# Mutating a nanobody against L-dopachrome isomerase

Target, an arthropod L-dopachrome isomerase: MPVLTVNTNVPADRIPADFLETSSKIVADTLGKPISYVMVHIAAGQQMSFAGDRATPCANCTLSSIGCISASQNKKTSKAISDLLDSKLAIPSDRMYINFVDLQPCNVGFNGSTF

Starting nanobody: QVQLVESGGGLVQAGGSLRLSCAASGRTSSLLVVGWFRQAQGKEREFVATIDLSVDYKYYTNSVKGRFTISRDDATNTVYLQMNSLKPEDTAIYYCAADLKGNVGTYNDPASMDYWGQGTQVTVSS

In silico complex, binder last:
Amino acid sequence: MPVLTVNTNVPADRIPADFLETSSKIVADTLGKPISYVMVHIAAGQQMSFAGDRATPCANCTLSSIGCISASQNKKTSKAISDLLDSKLAIPSDRMYINFVDLQPCNVGFNGSTF
Amino acid sequence: QVQLVESGGGLVQAGGSLRLSCAASGRTSSLLVVGWFRQAQGKEREFVATIDLSVDYKYYTNSVKGRFTISRDDATNTVYLQMNSLKPEDTAIYYCAADLKGNVGTYNDPASMDYWGQGTQVTVSS
């Protein structure tokens, strides 16, 4: 259901041990989605640049969900994710993009079927 | 099918406590989220507390955090709402509600719930 993907140049050894648990709770609480349907994926140590700067922390993120993707909700979710990445990974909020993707249930496979 | 039956409502003085019970019967293994919504006179139903049964994760509306505790007993298929430090603003009909596994809804929206109980009145006097 909700999937948060984070690609970042932050090195893997600087990812807090509890990052996946903490981010899963934030995604669930922000979207109102049951946490048991939340997936979080982080790819650390990636070759990336933002504004021509390859060294300063940055992130390319996607949040996909069946519903809970709208102009007003996306502002709240952007704030929550930006705060998370800044506080936990020291990624400045102006050095990340979050792509929001609203999925149709029939286009999401789960448990051998779709939603 | 799932049936939900609430009990434990009543009249209580401000600062007091009440425990609500929601007994579930039928295909209870199909449930993902169970919990409580409330409706005050002249208002819409609002989220109070729900629990994700698969991982025992609990959600609360801000106004009840620290005062209300949701819990469950799988042996009896019963979900409880312990309400402490009750305020007159907590006066409402309290409904048990449940959402099925595989539903795409949210844990805090009444429109997402697949099953509802009949409701139990909670009245908090000043």

The site centres on target residues G32 to Y37, where a loop enters a helix. The binder's CDR1 rests against P34 and Y37, CDR2 hydrogen-bonds to I35 and S36, and CDR3 to G32, K33 and Y37. Numbering is sequential along each chain, rather than by an antibody scheme.

All structures, and all verdicts on whether a mutation helps binding, are computed rather than measured. Each trial modifies the incumbent, the best design so far, and is compared with it.

## Trial 1: L to S at position 32

Problem: What does a small, polar side chain do here in CDR1?

Solution: Predicted binding is weaker, so leucine stays. It lies against the target's P34 and Y37, whereas serine only grazes Y37, probably leaving both rings less covered.

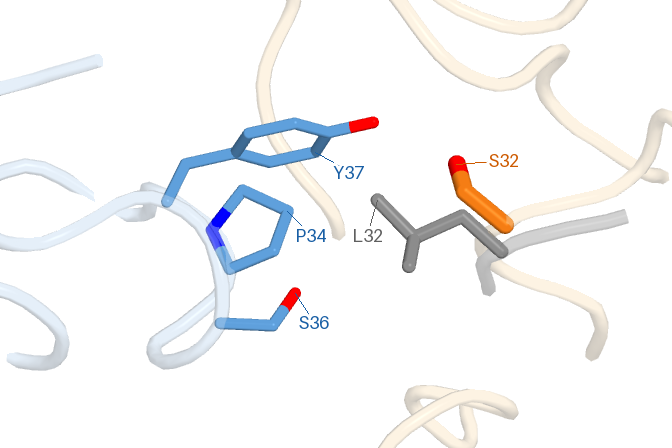
L to S at position 32 beside target P34 and Y37, with the old side chain gray, the new orange and target residues blue. Throughout, dashed lines are the polar contacts of just the one model drawn; the text follows the consensus of the predictions, so the two can differ.

## Trial 2: T to R at position 106

Problem: How does a long, positive side chain fare in CDR3?

Solution: The modelled interface improves, making this the incumbent. Threonine contacts the target's G32 and K33; arginine keeps G32 and trades K33 for C68. Reaching that second loop may explain the gain.

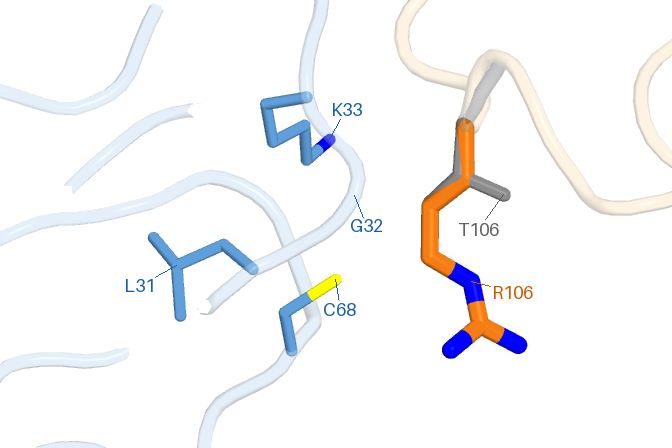
T to R at position 106, with target G32, K33 and C68.

## Trial 3: G to L at position 105, R to L at 106, Y to R at 107

Problem: What happens when three consecutive CDR3 residues change?

Solution: The variant is predicted to bind far worse and is dropped. It cannot be placed reliably, so its contacts are unknown. Losing R106 and Y107, which both lean on the target's G32, could matter, as could replacing the flexible glycine.

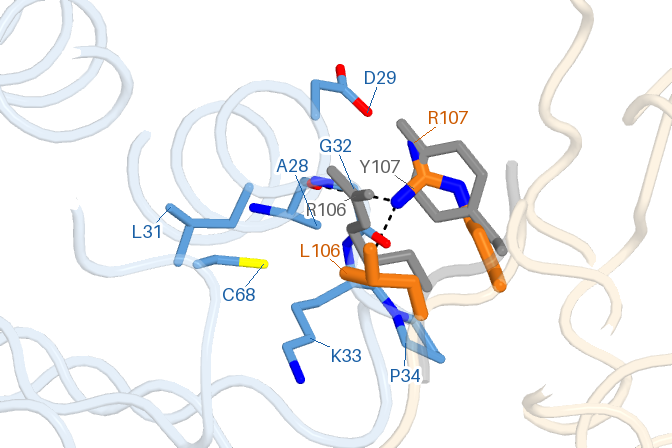
R to L at position 106 and Y to R at 107, with target G32, K33 and C68.

## Trial 4: L to A at position 32, Y to H at 59, R to W at 106

Problem: What follows from one mutation in each CDR?

Solution: Predicted binding is far weaker, and the incumbent stands. No dependable pose emerges. The replaced residues contact the target's P34 and Y37, the I35 backbone, and G32 and C68, respectively, so several supports may fail together.

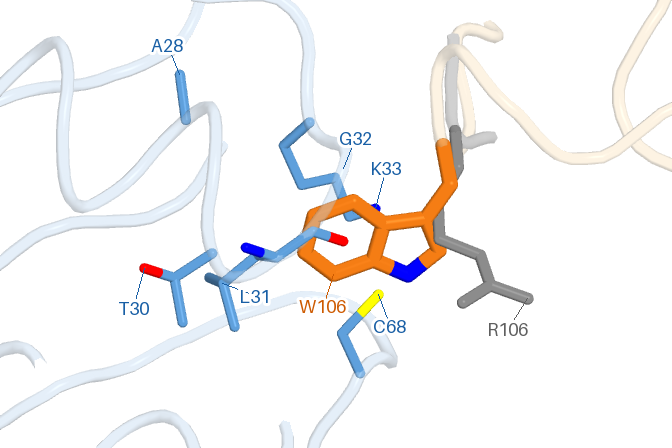
R to W at position 106, overlaid on the earlier pose near target G32 and C68.

## Trial 5: V to M at position 34

Problem: Does a longer hydrophobic residue matter here in CDR1?

Solution: It is predicted to be tolerated, with binding about level, and valine stays. Neither residue makes lasting contact with the target, which fits the outcome.

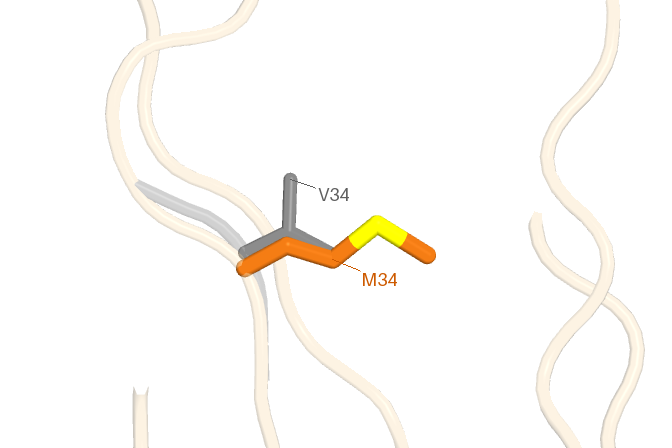
V to M at position 34, with no target residue close enough to draw.

## Trial 6: Y to F at position 107

Problem: What does removing this CDR3 hydroxyl do?

Solution: Predicted binding is essentially unchanged, and tyrosine is retained. Both residues pack against the target's G32 and K33 and form a backbone-to-backbone hydrogen bond with G32, so the hydroxyl seems dispensable. Binder Y57 gains a hydrogen bond to target D29, without evident net benefit.

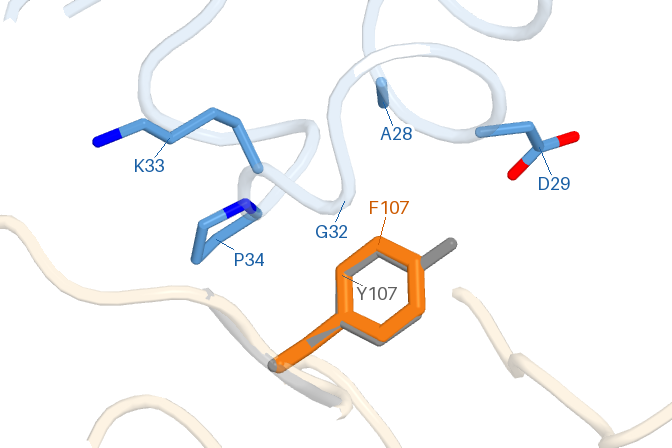
Y to F at position 107, with target D29, G32 and K33.

## Trial 7: S to D at position 30, V to T at 104, S to D at 112

Problem: What comes of adding two acids and a threonine across CDR1 and CDR3?

Solution: The combination is predicted to be advantageous, and all three carry forward. Threonine, shaped like valine, preserves packing against the target's I66 and F115 and the backbone hydrogen bond to K33, while adding M1. Binder Y107 also gains contact with target P34. Positions 30 and 112 have no stable target contact before or after, but no single mutation can be credited.

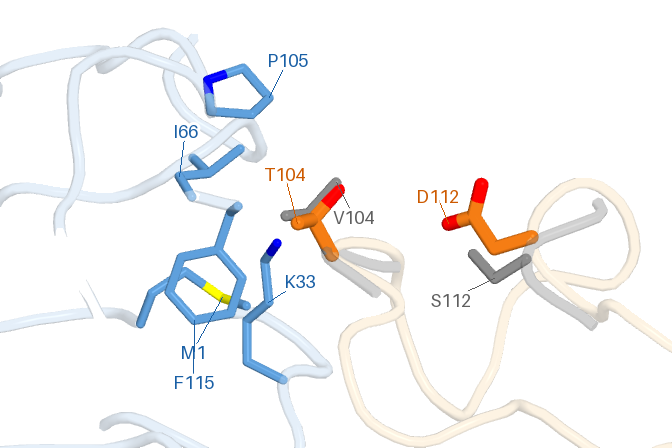
V to T at position 104 and S to D at 112, with target M1, I66 and F115.

## Trial 8: G to M at position 102, G to W at 105, Y to S at 107

Problem: How does CDR3 respond when its bulk is redistributed?

Solution: This is predicted to be severely damaging, and the incumbent remains. The variant has no trustworthy placement. In the incumbent, G102 hydrogen-bonds through its backbone to the target's Y37, G105 skims K33 and P34, and Y107 covers G32 to P34. Large replacements for the glycines may distort this loop.

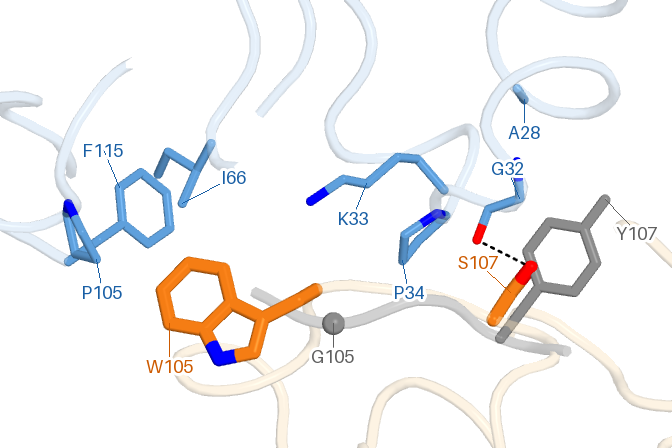
G to W at position 105 and Y to S at 107, with target G32, K33 and P34.

## Trial 9: Y to D at position 59, T to W at 104, Y to Q at 107

Problem: What if CDR2 and CDR3 each lose a tyrosine while CDR3 gains tryptophan?

Solution: The modelled interface deteriorates sharply, and nothing is kept. Position 59 loses its hydrogen bond to the target's I35 backbone and puts negative charge near D29, probably causing repulsion. W104 exchanges the target's M1 for P105, and Q107 packs only against K33, although both keep their backbone hydrogen bonds. Their separate effects are unresolved.

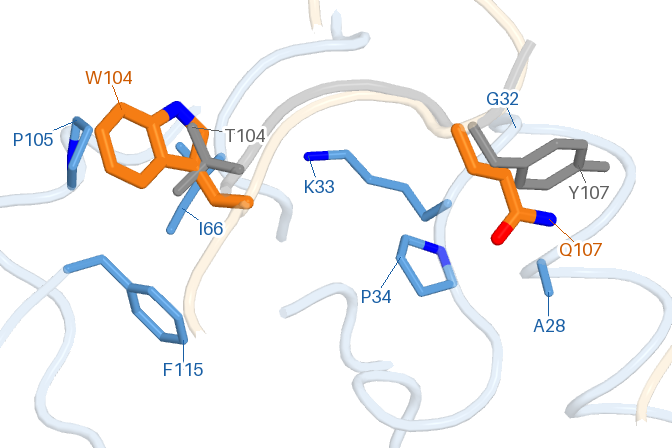
T to W at position 104 and Y to Q at 107, with target K33, I66, P105 and F115.

## Trial 10: G to L at position 105

Problem: How does this CDR3 mutation behave alone?

Solution: It is predicted to weaken binding greatly, so glycine stays. Where glycine only brushes the target's K33 and P34, leucine makes a backbone hydrogen bond to K33. However, binder T104 loses target M1 and binder Y107 loses target P34, suggesting that the loop shifts to accommodate it.

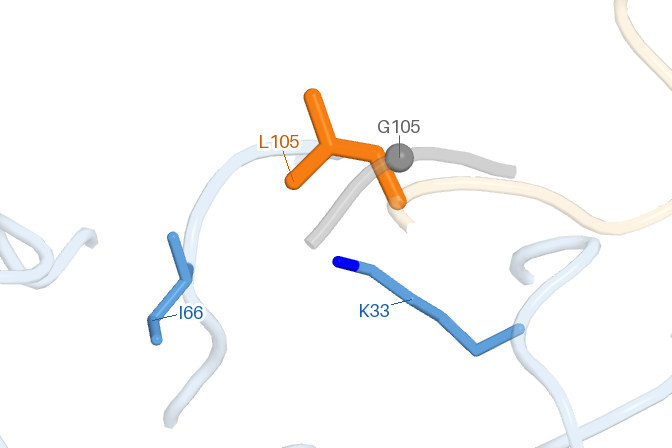
G to L at position 105, with target K33 and I66.

## Trial 11: V to D at position 33, G to V at 102, R to L at 106

Problem: What about a charge in CDR1 and two hydrophobic residues in CDR3?

Solution: The design is predicted to bind much worse and is set aside. Its position on the target is uncertain. Aspartate plausibly suits the target's nonpolar P34 less than valine does, while the other mutations could disturb contacts with Y37, G32 and C68.

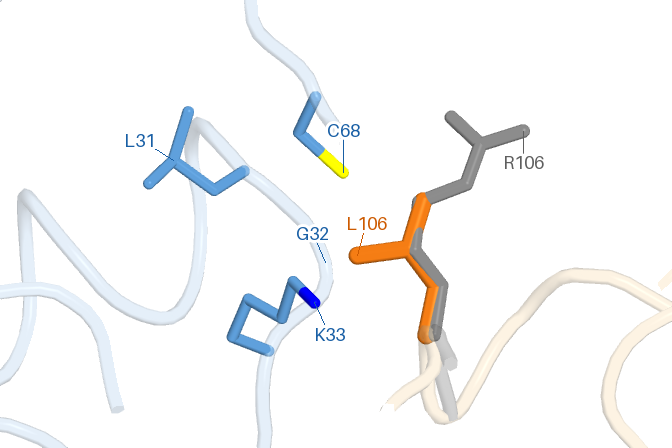
R to L at position 106, overlaid on the earlier pose near target G32 and C68.

## Trial 12: S to R at position 54

Problem: How does arginine fare in CDR2?

Solution: Predicted binding is weaker, and serine remains. Its hydrogen bond to the target's S36 gives way to packing against S36 and Y37, and binder T104 loses target M1. The short polar contact appears more useful than the added bulk.

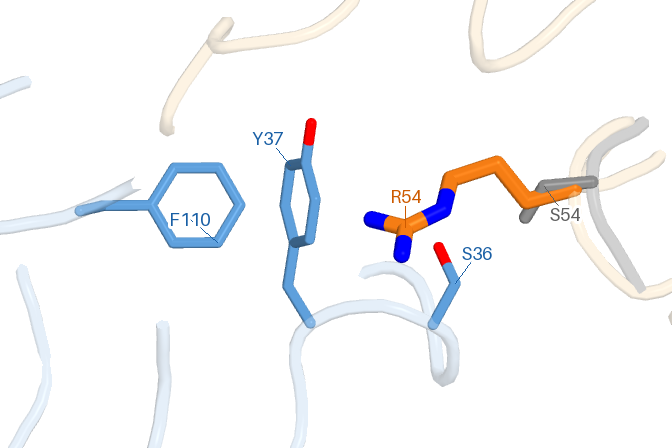
S to R at position 54, with target S36, Y37 and F110.

## Trial 13: D to N at position 52, T to V at 104, R to K at 106

Problem: What do three conservative mutations in CDR2 and CDR3 add up to?

Solution: They are predicted to be highly damaging, leaving the incumbent in place. No reliable pose is found. Valine served at 104 earlier, so suspicion falls more on losing D52, which hydrogen-bonds to the backbone and side chain of target S36, or R106, which reaches target C68. Neither mutation is tested alone.

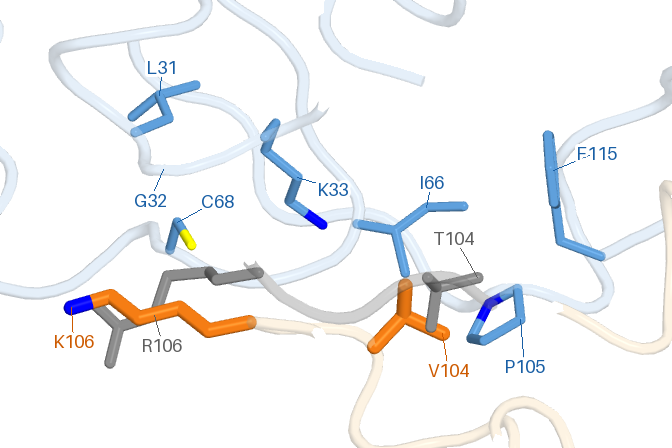
T to V at position 104 and R to K at 106, with target G32, I66, C68 and F115.

## Trial 14: G to P at position 105

Problem: What does stiffening the CDR3 backbone do?

Solution: The modelled interface deteriorates greatly, and glycine is kept. Proline, like glycine, makes only glancing contact, but the binder's T104 and Y107 again lose the target's M1 and P34, respectively. Leucine has the same effect, suggesting that the loop needs glycine's small size or backbone freedom.

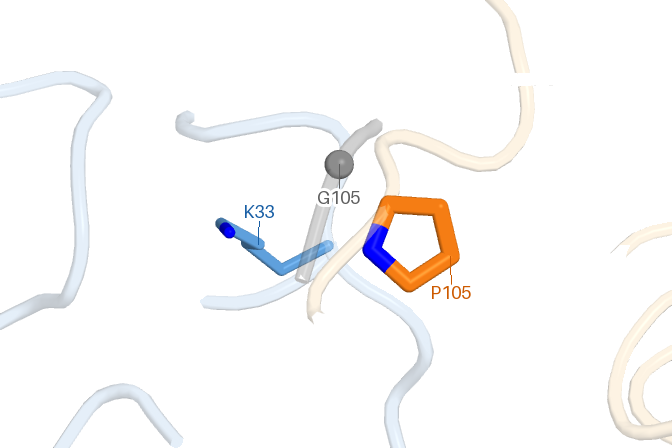
G to P at position 105, with target K33.

## Trial 15: D to L at position 99

Problem: What happens when an acid early in CDR3 becomes hydrophobic?

Solution: Predicted binding is stronger, and the variant becomes the incumbent. Aspartate has no persistent target contact, and leucine merely grazes the target's P34, so contacts hardly explain the gain. Removing a charge near that nonpolar ring might help.

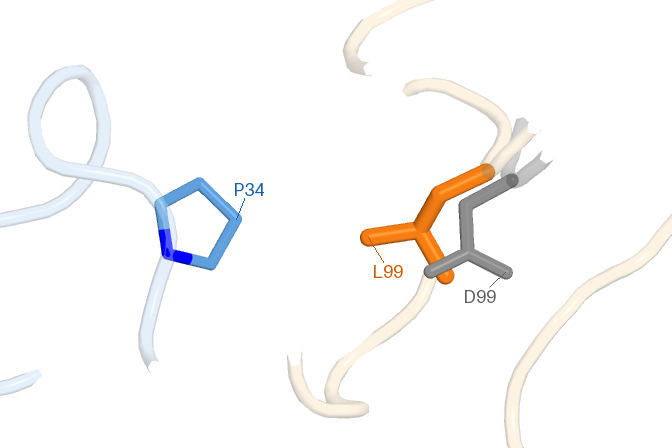
D to L at position 99, with target P34.

## Trial 16: R to S at position 106

Problem: What does shortening this CDR3 side chain do?

Solution: The variant is predicted to bind worse, so arginine stays. In the incumbent, it hydrogen-bonds to the target's L31 backbone and lies against G32 and C68. Serine keeps only G32, probably lacking reach, as threonine does.

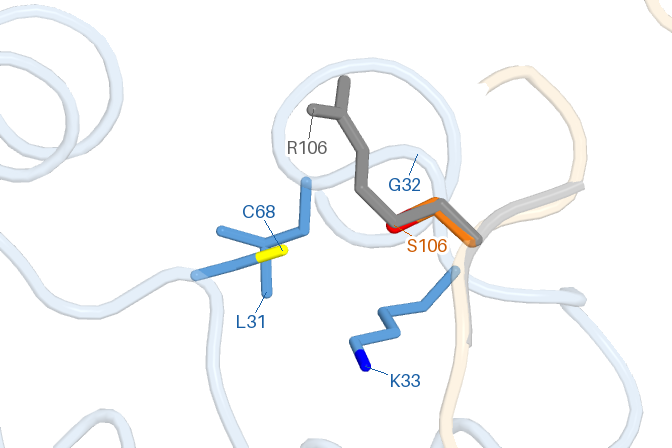
R to S at position 106, with target L31, G32 and C68.

## The resulting design and what the target wants

The overall best comes from trial 15 and is predicted to bind far better than the start. It carries S to D at position 30, D to L at 99, V to T at 104, T to R at 106 and S to D at 112.

Final sequence: QVQLVESGGGLVQAGGSLRLSCAASGRTSDLLVVGWFRQAQGKEREFVATIDLSVDYKYYTNSVKGRFTISRDDATNTVYLQMNSLKPEDTAIYYCAALLKGNTGRYNDPADMDYWGQGTQVTVSS

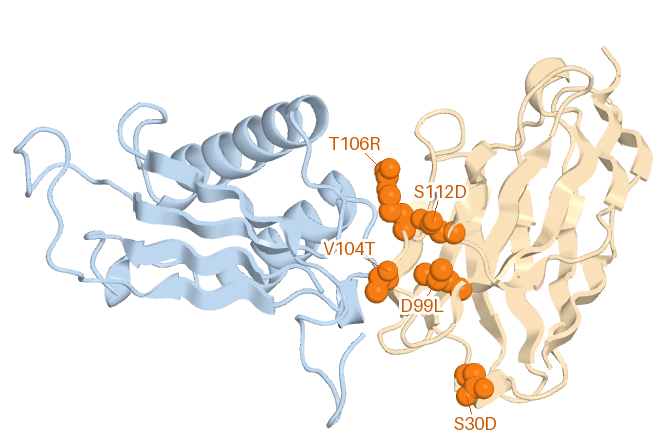
The final complex, with the target pale blue, the binder pale orange and mutated side chains as orange spheres.

The predictions favor nonpolar residues around the target's P34, supplied by binder L32, V33 and, marginally, L99. In CDR2 they favor hydrogen bonds, from the short D52 and S54 to target S36 and from Y59 to the target's I35 backbone, with binder V55 and Y57 packing alongside.

In CDR3, they favor glycine at 105, arginine's reach at 106 and an aromatic ring, Y or F, at 107. Glycine at 102 and a compact threonine at 104 also belong to the favored design, though both positions are varied only in combinations.

The predictions argue against serine at binder positions 32 or 106, arginine at 54, and leucine or proline at 105. More tentatively, they discourage acids facing the target's D29 or P34.